Target, an MJ0042 family finger-like domain-containing protein from Microbacteriaceae: MSSHPFPHLADGVTSTVENVDGNALAGPLSALFAADLTTALVTCRHCGDEAPLATAVVERDDSSDIVICRGCTHTLFTLHHSPAGLRLDLAGLAALAAPPDS

Starting nanobody, numbered sequentially along its chain: QVKLEESGGGLVQAGGSLRLSCAASGSTSSIFLMGWFRQAPGKEREFVADINLDKDKIYYADSVKGRFTIYRDNYKNTVYLQMNSLKPEDTAVYYCNAIDRRTYQHYWGQGTQVTVSS

Folding the sequences together gives this model.
Amino acid sequence: MSSHPFPHLADGVTSTVENVDGNALAGPLSALFAADLTTALVTCRHCGDEAPLATAVVERDDSSDIVICRGCTHTLFTLHHSPAGLRLDLAGLAALAAPPDS
Amino acid sequence: QVKLEESGGGLVQAGGSLRLSCAASGSTSSIFLMGWFRQAPGKEREFVADINLDKDKIYYADSVKGRFTIYRDNYKNTVYLQMNSLKPEDTAVYYCNAIDRRTYQHYWGQGTQVTVSS
Repeated sequence: MSSHPFPHLADGVTSTVENVDGNALAGPLSALFAADLTTALVTCRHCGDEAPLATAVVERDDSSDIVICRGCTHTLFTLHHSPAGLRLDLAGLAALAAPPDS
Repeated sequence: QVKLEESGGGLVQAGGSLRLSCAASGSTSSIFLMGWFRQAPGKEREFVADINLDKDKIYYADSVKGRFTIYRDNYKNTVYLQMNSLKPEDTAVYYCNAIDRRTYQHYWGQGTQVTVSS
């Protein structure tokens, strides 16, 4: 059975969105960044919540991770996965802060 | 340097309750976020709950809302997690986490085991 956010199939076949938290982004983000960003503090542009990326709500399907602010539910950013590559669409991320190299 | 000491884990039957404690000591003046993550065998660590000590704002993972309550004592160096209506799915090692605003450094406790039998 396929999982997809916008199913166009008959009744009884629906997309499945897996809800995880930002800890699940460690693997996908390693394709774009050398550092483990799940411990970085992200600041939501909309509500100002400042928290580790690991605490974000992530809606995951086969082709994307939608990363959502835990406080106001606006999108922080979206990761798109395709055979052509990985795409990061920034939306509501005001800042990302990580400790120095240690 | 910050040290976190967790306590309160144990074995409990489904439907039961436990209270976890995390006491922070050392250079704690810049700690602004304290909370809990958990990790079950073979699974990724997941967020449970935290409290922003500067703003007194609390967040919960959806899987624990209504069952778990996070709060702090009057001295702001200890955070508690009251876990009610426990389910076997809550079985995990629970880790306290604290974050320094100045350095962005994470501090972690050693973990405390929570086991919920059916």

The site spans target strand residues Leu41 and Asp49 to Pro52, helical residues including Asn23, Ala54 and Thr55, and loops bearing Thr39, Arg70 and Pro99. The nanobody meets it with all three CDRs and part of its framework. All structures and binding outcomes here are computed, and none is measured. Each candidate is made from, and compared with, the best design so far.

L33F/Y59Q/H106A increases predicted affinity and is carried forward. In CDR1, Leu33 lay against target Ala51 and Pro52, while Phe33 covers Pro52 and Thr55. In CDR2, Gln59 keeps the tyrosine's contact with target Arg70, gives up Asp49 and hydrogen-bonds to the Gly71 backbone. In CDR3, Ala106 still touches target Thr39 but lacks the histidine's backbone hydrogen bond and Pro52 contact. Binder Asp50 loses its salt bridge to Arg70, while framework residues gain packing on Asn23 and Arg70. No single swap can be credited.

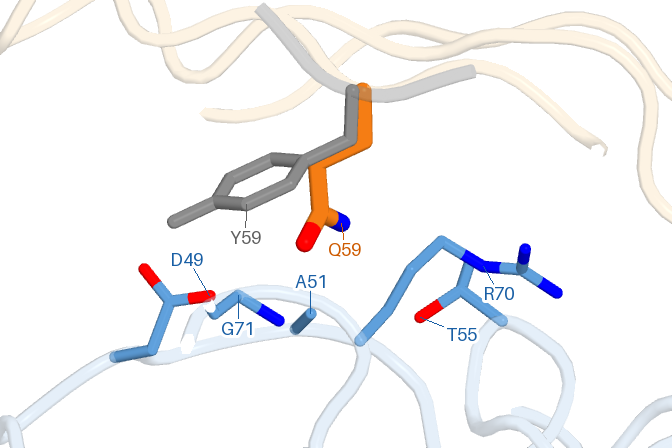
Y59Q near target Asp49, Arg70 and Gly71, with the old side chain gray, the new one orange and target residues blue. Dashes in these pictures mark polar contacts in a single prediction; the text goes by what most predictions agree on, which may be fewer bonds.

Q105L is predicted to bind far worse. Gln105, in CDR3, only grazes target Pro99, yet with leucine the nanobody can no longer be placed reliably. So marginal a contact does not explain the loss.

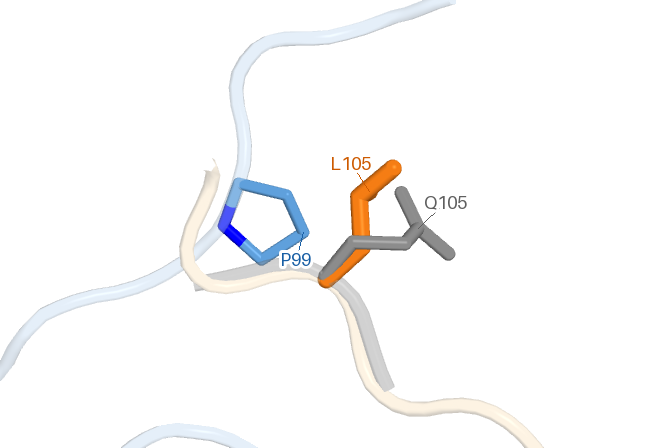
Q105L beside target Pro99, laid onto the earlier design's pose.

With D50Y/I99V/Y104G, the modelled interface deteriorates. Tyr50 in CDR2 hydrogen-bonds to target Asp49 and contacts Ala51 and Thr55, where aspartate did little, and CDR3 position 99 shifts from Pro52 to Leu41. Glycine, however, removes the Tyr104 ring that covered target Leu41, Ala97, Ala98 and Pro99. Binder Gln105 gains Pro100, but the Gln59 hydrogen bond and the packing of Ala106 and Trp108 on Thr39 disappear. These losses plausibly outweigh the gains.

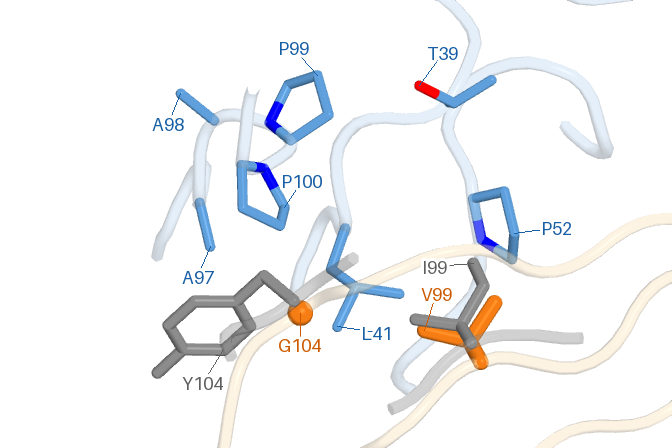
Y104G and I99V among target Leu41, Pro52 and Ala97 to Pro100.

Predicted affinity decreases sharply for Q59E/N97D/Y104L, which has no dependable binding geometry. Previously, Gln59 bonded to the target Gly71 backbone, Asn97 in CDR3 brushed Pro52, and Tyr104 covered the Leu41 patch. Added negative charge may suit this acidic target poorly, and leucine lacks the ring's broad face, but these effects cannot be separated.

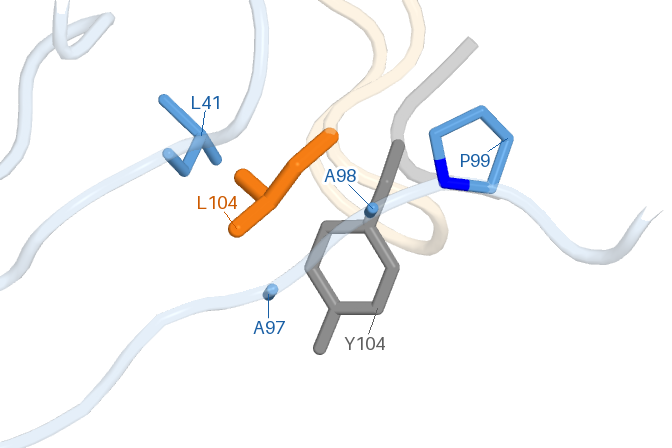
Y104L against target Leu41 and Ala97 to Pro99, laid onto the earlier design's pose.

A106S leaves predicted affinity essentially unchanged and is not kept. Alanine rests against target Thr39, whereas serine only skims it. Either small side chain seems acceptable, and the hydroxyl brings no evident benefit.

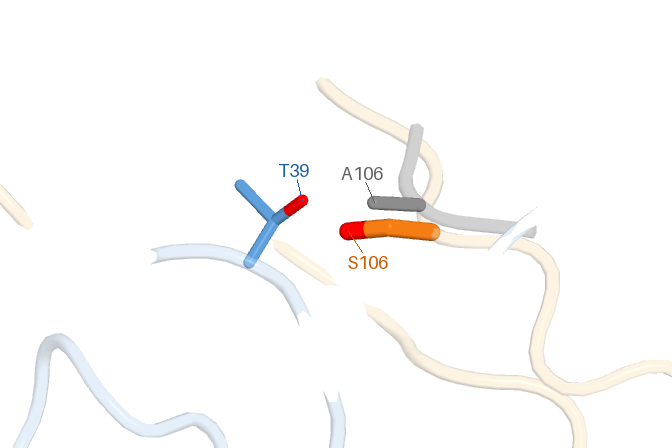
A106S next to target Thr39.

For F32K/F33Y/A106P, the modelled interface deteriorates severely, leaving the binder's position uncertain. The original side chains lay on target Leu41 (Phe32, in CDR1), Pro52 and Thr55 (Phe33), and Thr39 (Ala106). Lysine brings charge to a nonpolar contact and proline constrains the CDR3 backbone. Either could be responsible, so the result says little about Tyr33.

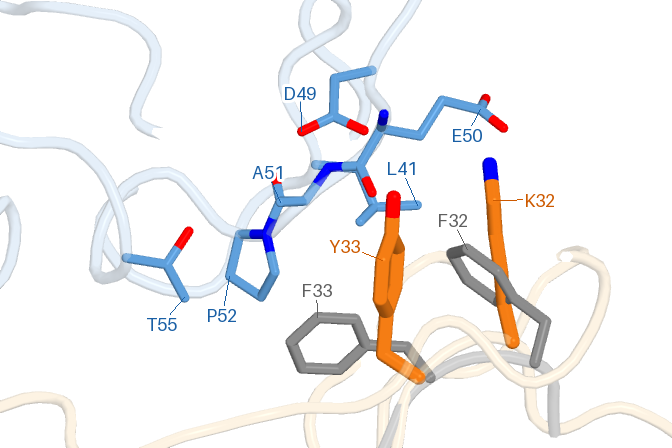
F33Y and F32K near target Leu41, Asp49 to Pro52 and Thr55, laid onto the earlier design's pose.

N97I is predicted to bind better and becomes the best design so far. Asparagine only just reached target Pro52, and isoleucine lightly touches both Pro52 and Thr39. The contacts change little, but a nonpolar side chain probably sits more comfortably than an amide beside the proline ring and threonine methyl group.

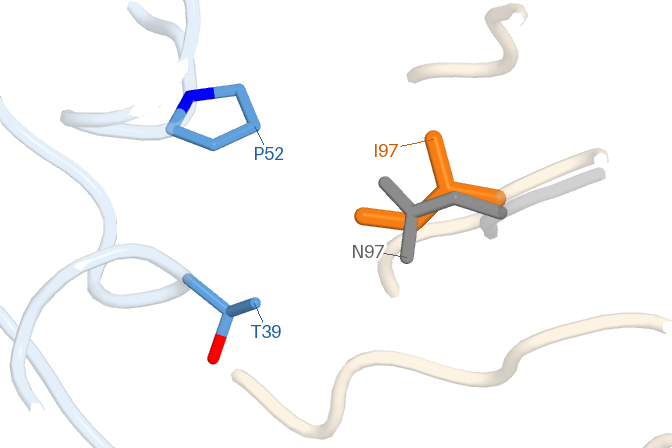
N97I between target Thr39 and Pro52.

F32I/F33L/Y104R causes a large decrease in predicted affinity, and no credible complex emerges. In the best design so far, Phe32 lies on target Leu41 and Glu50, Phe33 on Ala51 and Pro52, and Tyr104 on Leu41 and Ala97 to Pro99. Removing these rings together probably strips away much of the nonpolar packing, and arginine adds a charge beside hydrophobic residues.

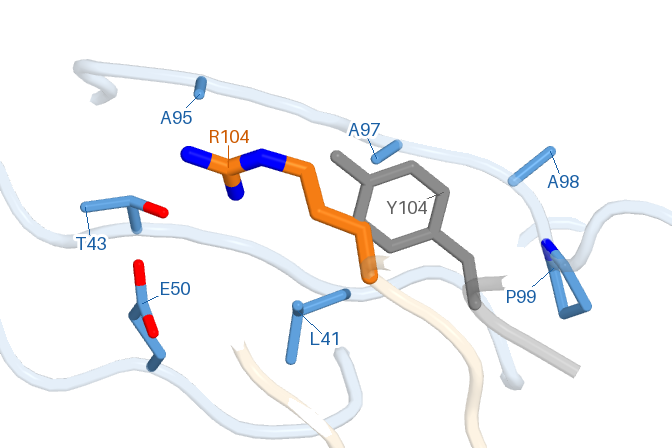
Y104R with target Leu41, Glu50 and Ala97 to Pro99.

I99L/R101G is predicted to bind much worse, with no settled orientation on the target. Ile99 had rested on target Pro52, and Arg101 in CDR3 had formed a salt bridge with Glu50. Glycine removes that charge and may loosen the loop, while leucine changes the branching at position 99. Either could account for the result.

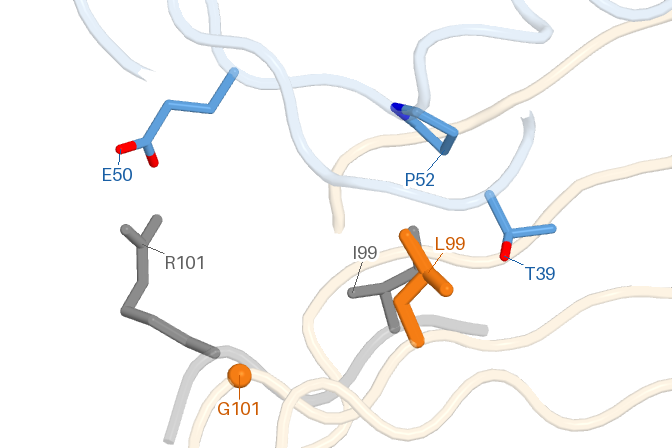
I99L and R101G near target Thr39, Glu50 and Pro52.

With K55A/I99L, predicted affinity also decreases steeply, and the binding mode is unresolved. Lys55 in CDR2 makes only glancing contact with target Gly48, while Ile99 sits on Pro52. The recurrence of I99L suggests that isoleucine's shape matters, although this candidate and the previous one both also remove a positive charge.

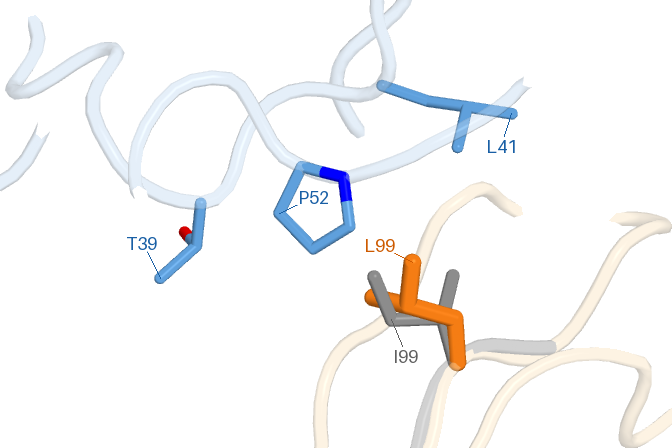
I99L near target Thr39, Leu41 and Pro52, laid onto the earlier design's pose.

The modelled interface deteriorates greatly with D50T/I99K/Y104L, which cannot be positioned with confidence. Binder Asp50 hardly reached target Thr55, so the likelier causes are a charge replacing Ile99 against Pro52 and the loss of the Tyr104 ring over Leu41.

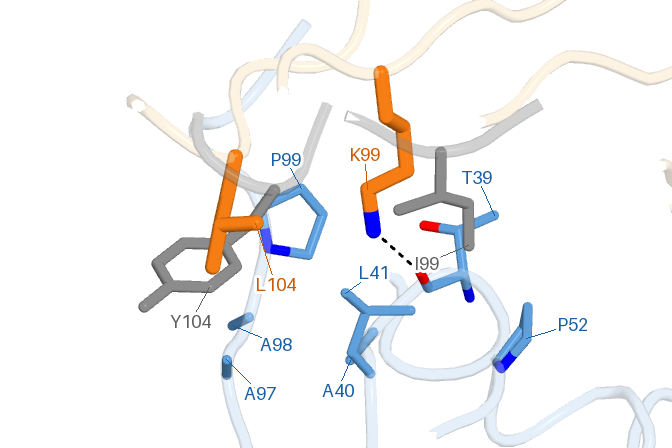
Y104L and I99K near target Leu41, Pro52 and Ala97 to Pro99.

K57Y is predicted to bind far worse and yields no trustworthy complex. Lys57 in CDR2 lies along target Asp49 and forms a salt bridge with it. Tyrosine is neutral, bulkier and less flexible, so lost charge pairing, poor fit or both may be involved.

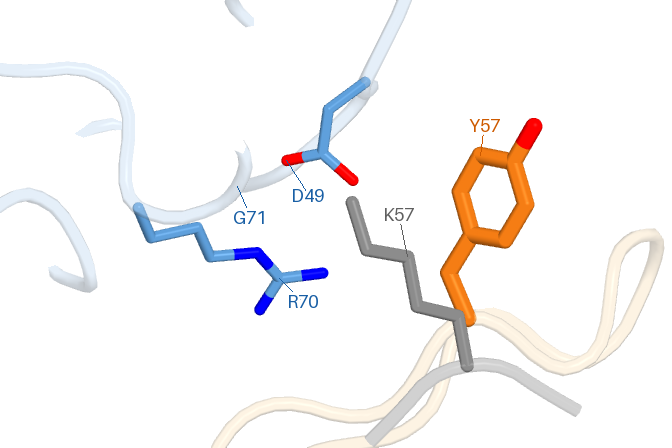
K57Y near target Asp49, Arg70 and Gly71.

T103D/Y104F decreases predicted affinity. CDR3 position 103 only brushes target Pro99 with either side chain. Phe104 keeps Leu41 and Ala97 but loses the tyrosine's contacts with Ala98 and Pro99, and framework Glu44 leaves target Ala24. The missing hydroxyl may matter, as may the extra negative charge.

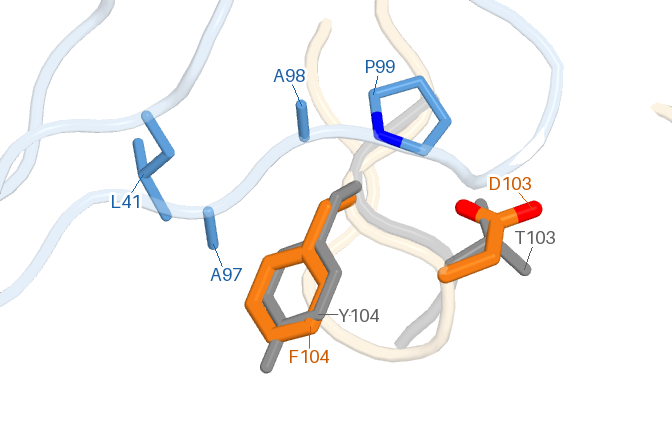
Y104F and T103D beside target Leu41 and Ala97 to Pro99.

Q59Y, a return to the starting residue, is predicted to bind about as well and is not adopted. Tyrosine trades the hydrogen bond to target Gly71 for packing across Asp49, Arg70 and Gly71. Binder Asp50 regains its salt bridge to Arg70, while Phe47 leaves Arg70 and Lys57 loses its salt bridge to Asp49. The two arrangements seem to balance, suggesting that the missing salt bridge may not fully explain K57Y.

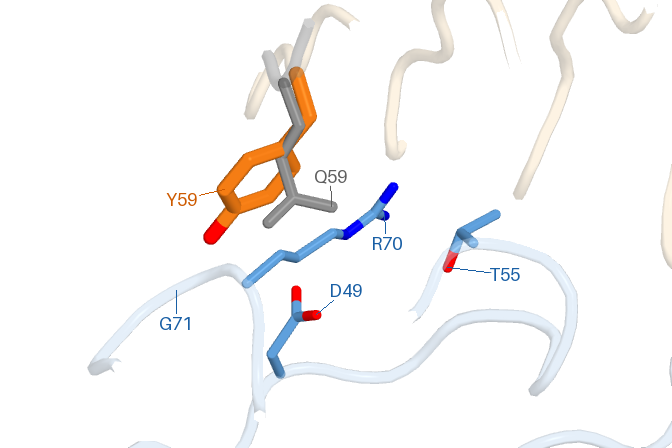
Q59Y among target Asp49, Thr55, Arg70 and Gly71.

Predicted affinity decreases heavily with F32L/I97V/T103R, whose placement is unreliable. Phe32 had covered target Leu41 and Glu50, whereas Ile97 lightly touched Thr39 and Pro52, and Thr103 just reached Pro99. The ring is the most substantial contact altered, making its loss a plausible but unproven cause.

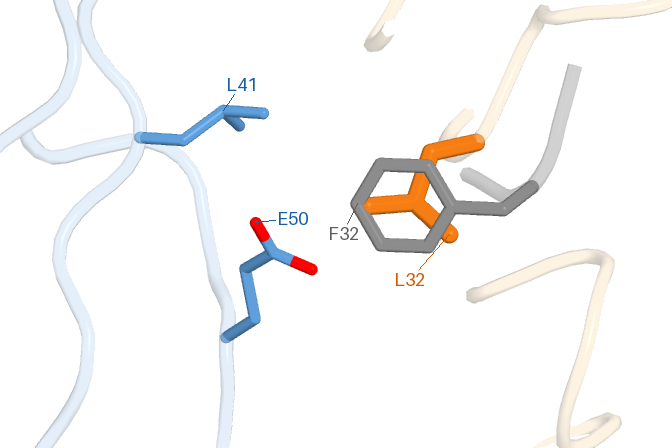
F32L beside target Leu41 and Glu50.

With N52G, the modelled interface deteriorates drastically, and no well-defined complex remains. Asn52 in CDR2 scarcely meets target Glu50, so direct contact does not account for this. Glycine may leave the loop too flexible.

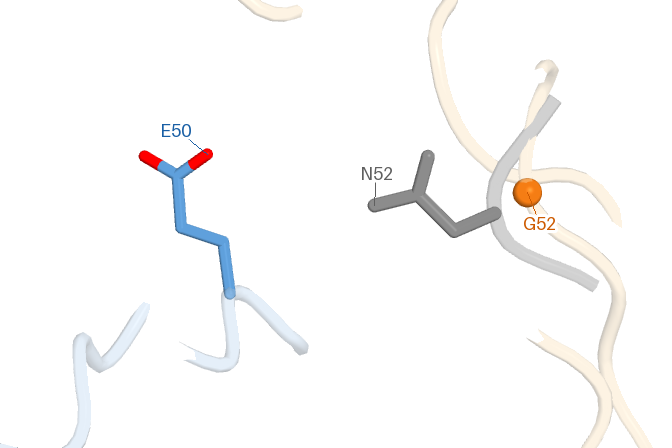
N52G near target Glu50, laid onto the earlier design's pose.

F32N/D50E is predicted to bind much worse. Asn32 makes no lasting contact where phenylalanine covered target Leu41 and Glu50. The longer binder Glu50 hydrogen-bonds to target Thr55 but brings its negative charge close to Asp49, and Gln59 loses its bond to Gly71. Lost packing and charge repulsion probably both contribute.

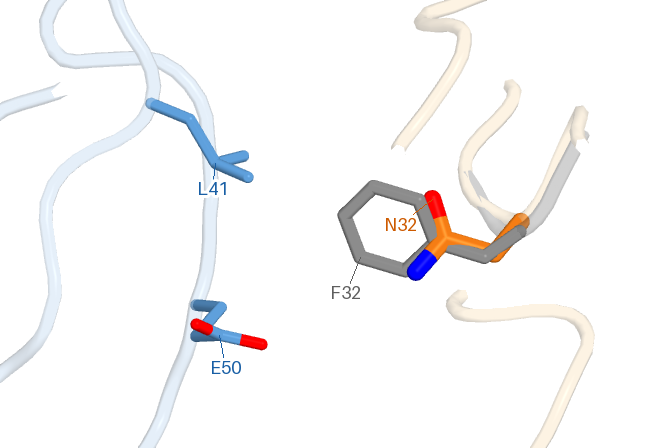
F32N beside target Leu41 and Glu50.

With F33Y/I97L, the modelled interface improves, and both swaps are kept. Tyr33 lies on target Ala51 and Pro52 just as phenylalanine did. Leu97 packs against Thr39 and Pro52, which isoleucine only grazed. That fuller contact is the clearer explanation, though neither swap is tested alone. Tyr33 is evidently tolerated here, pointing to the other swaps in F32K/F33Y/A106P.

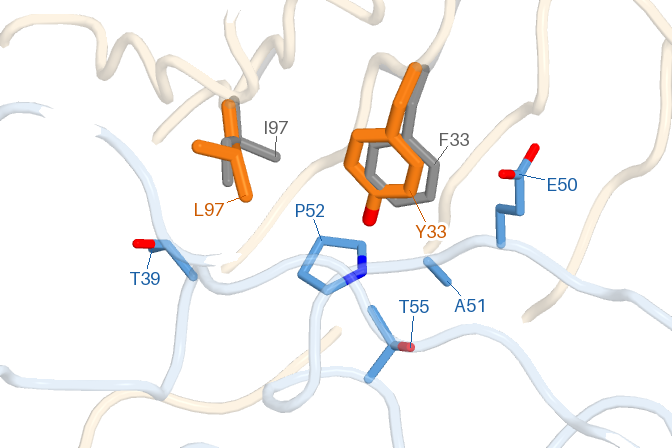
F33Y and I97L among target Thr39, Glu50 to Pro52 and Thr55.

This candidate is the best overall. It differs from the start by L33Y/Y59Q/N97L/H106A, has a confidently modelled interface and is predicted to bind far better.

Final sequence: QVKLEESGGGLVQAGGSLRLSCAASGSTSSIFYMGWFRQAPGKEREFVADINLDKDKIQYADSVKGRFTIYRDNYKNTVYLQMNSLKPEDTAVYYCLAIDRRTYQAYWGQGTQVTVSS

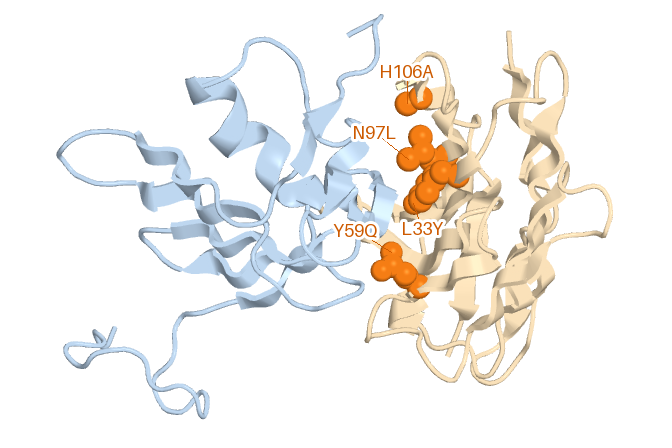
The final complex, with the target pale blue, the binder pale orange and side chains that differ from the start as orange spheres.

The predictions favor a binder that covers this target's nonpolar surface around Leu41, Pro52 and Thr39. Binder Phe32 and Tyr104 lay aromatic rings on Leu41, and an aromatic residue at 33 covers Ala51 and Pro52. Position 97 favors an aliphatic side chain, with leucine reaching both Thr39 and Pro52, while Ile99 adds to the packing on Pro52. Alanine or serine suffices at 106. Every candidate altering Phe32, Ile99 or Tyr104 is predicted to bind worse, although each carries other swaps too.

At the polar edge, the predictions favor Lys57 opposite target Asp49 and accept glutamine or tyrosine at 59 beside Arg70 and Gly71. Arg101 also seems worth keeping, though its salt bridge to Glu50 is not evident in the final model. Framework Phe37, Glu44, Arg45, Phe47 and Trp108, never varied, extend the interface over target Asp21, Asn23, Ala24, Thr39 and Thr55. The predictions argue against removing the aromatic rings, placing charge on the nonpolar patch or bringing an acid closer to Asp49. They also discourage glycine at binder position 52 and leucine at 105, even though Asn52 and Gln105 hardly contact the target.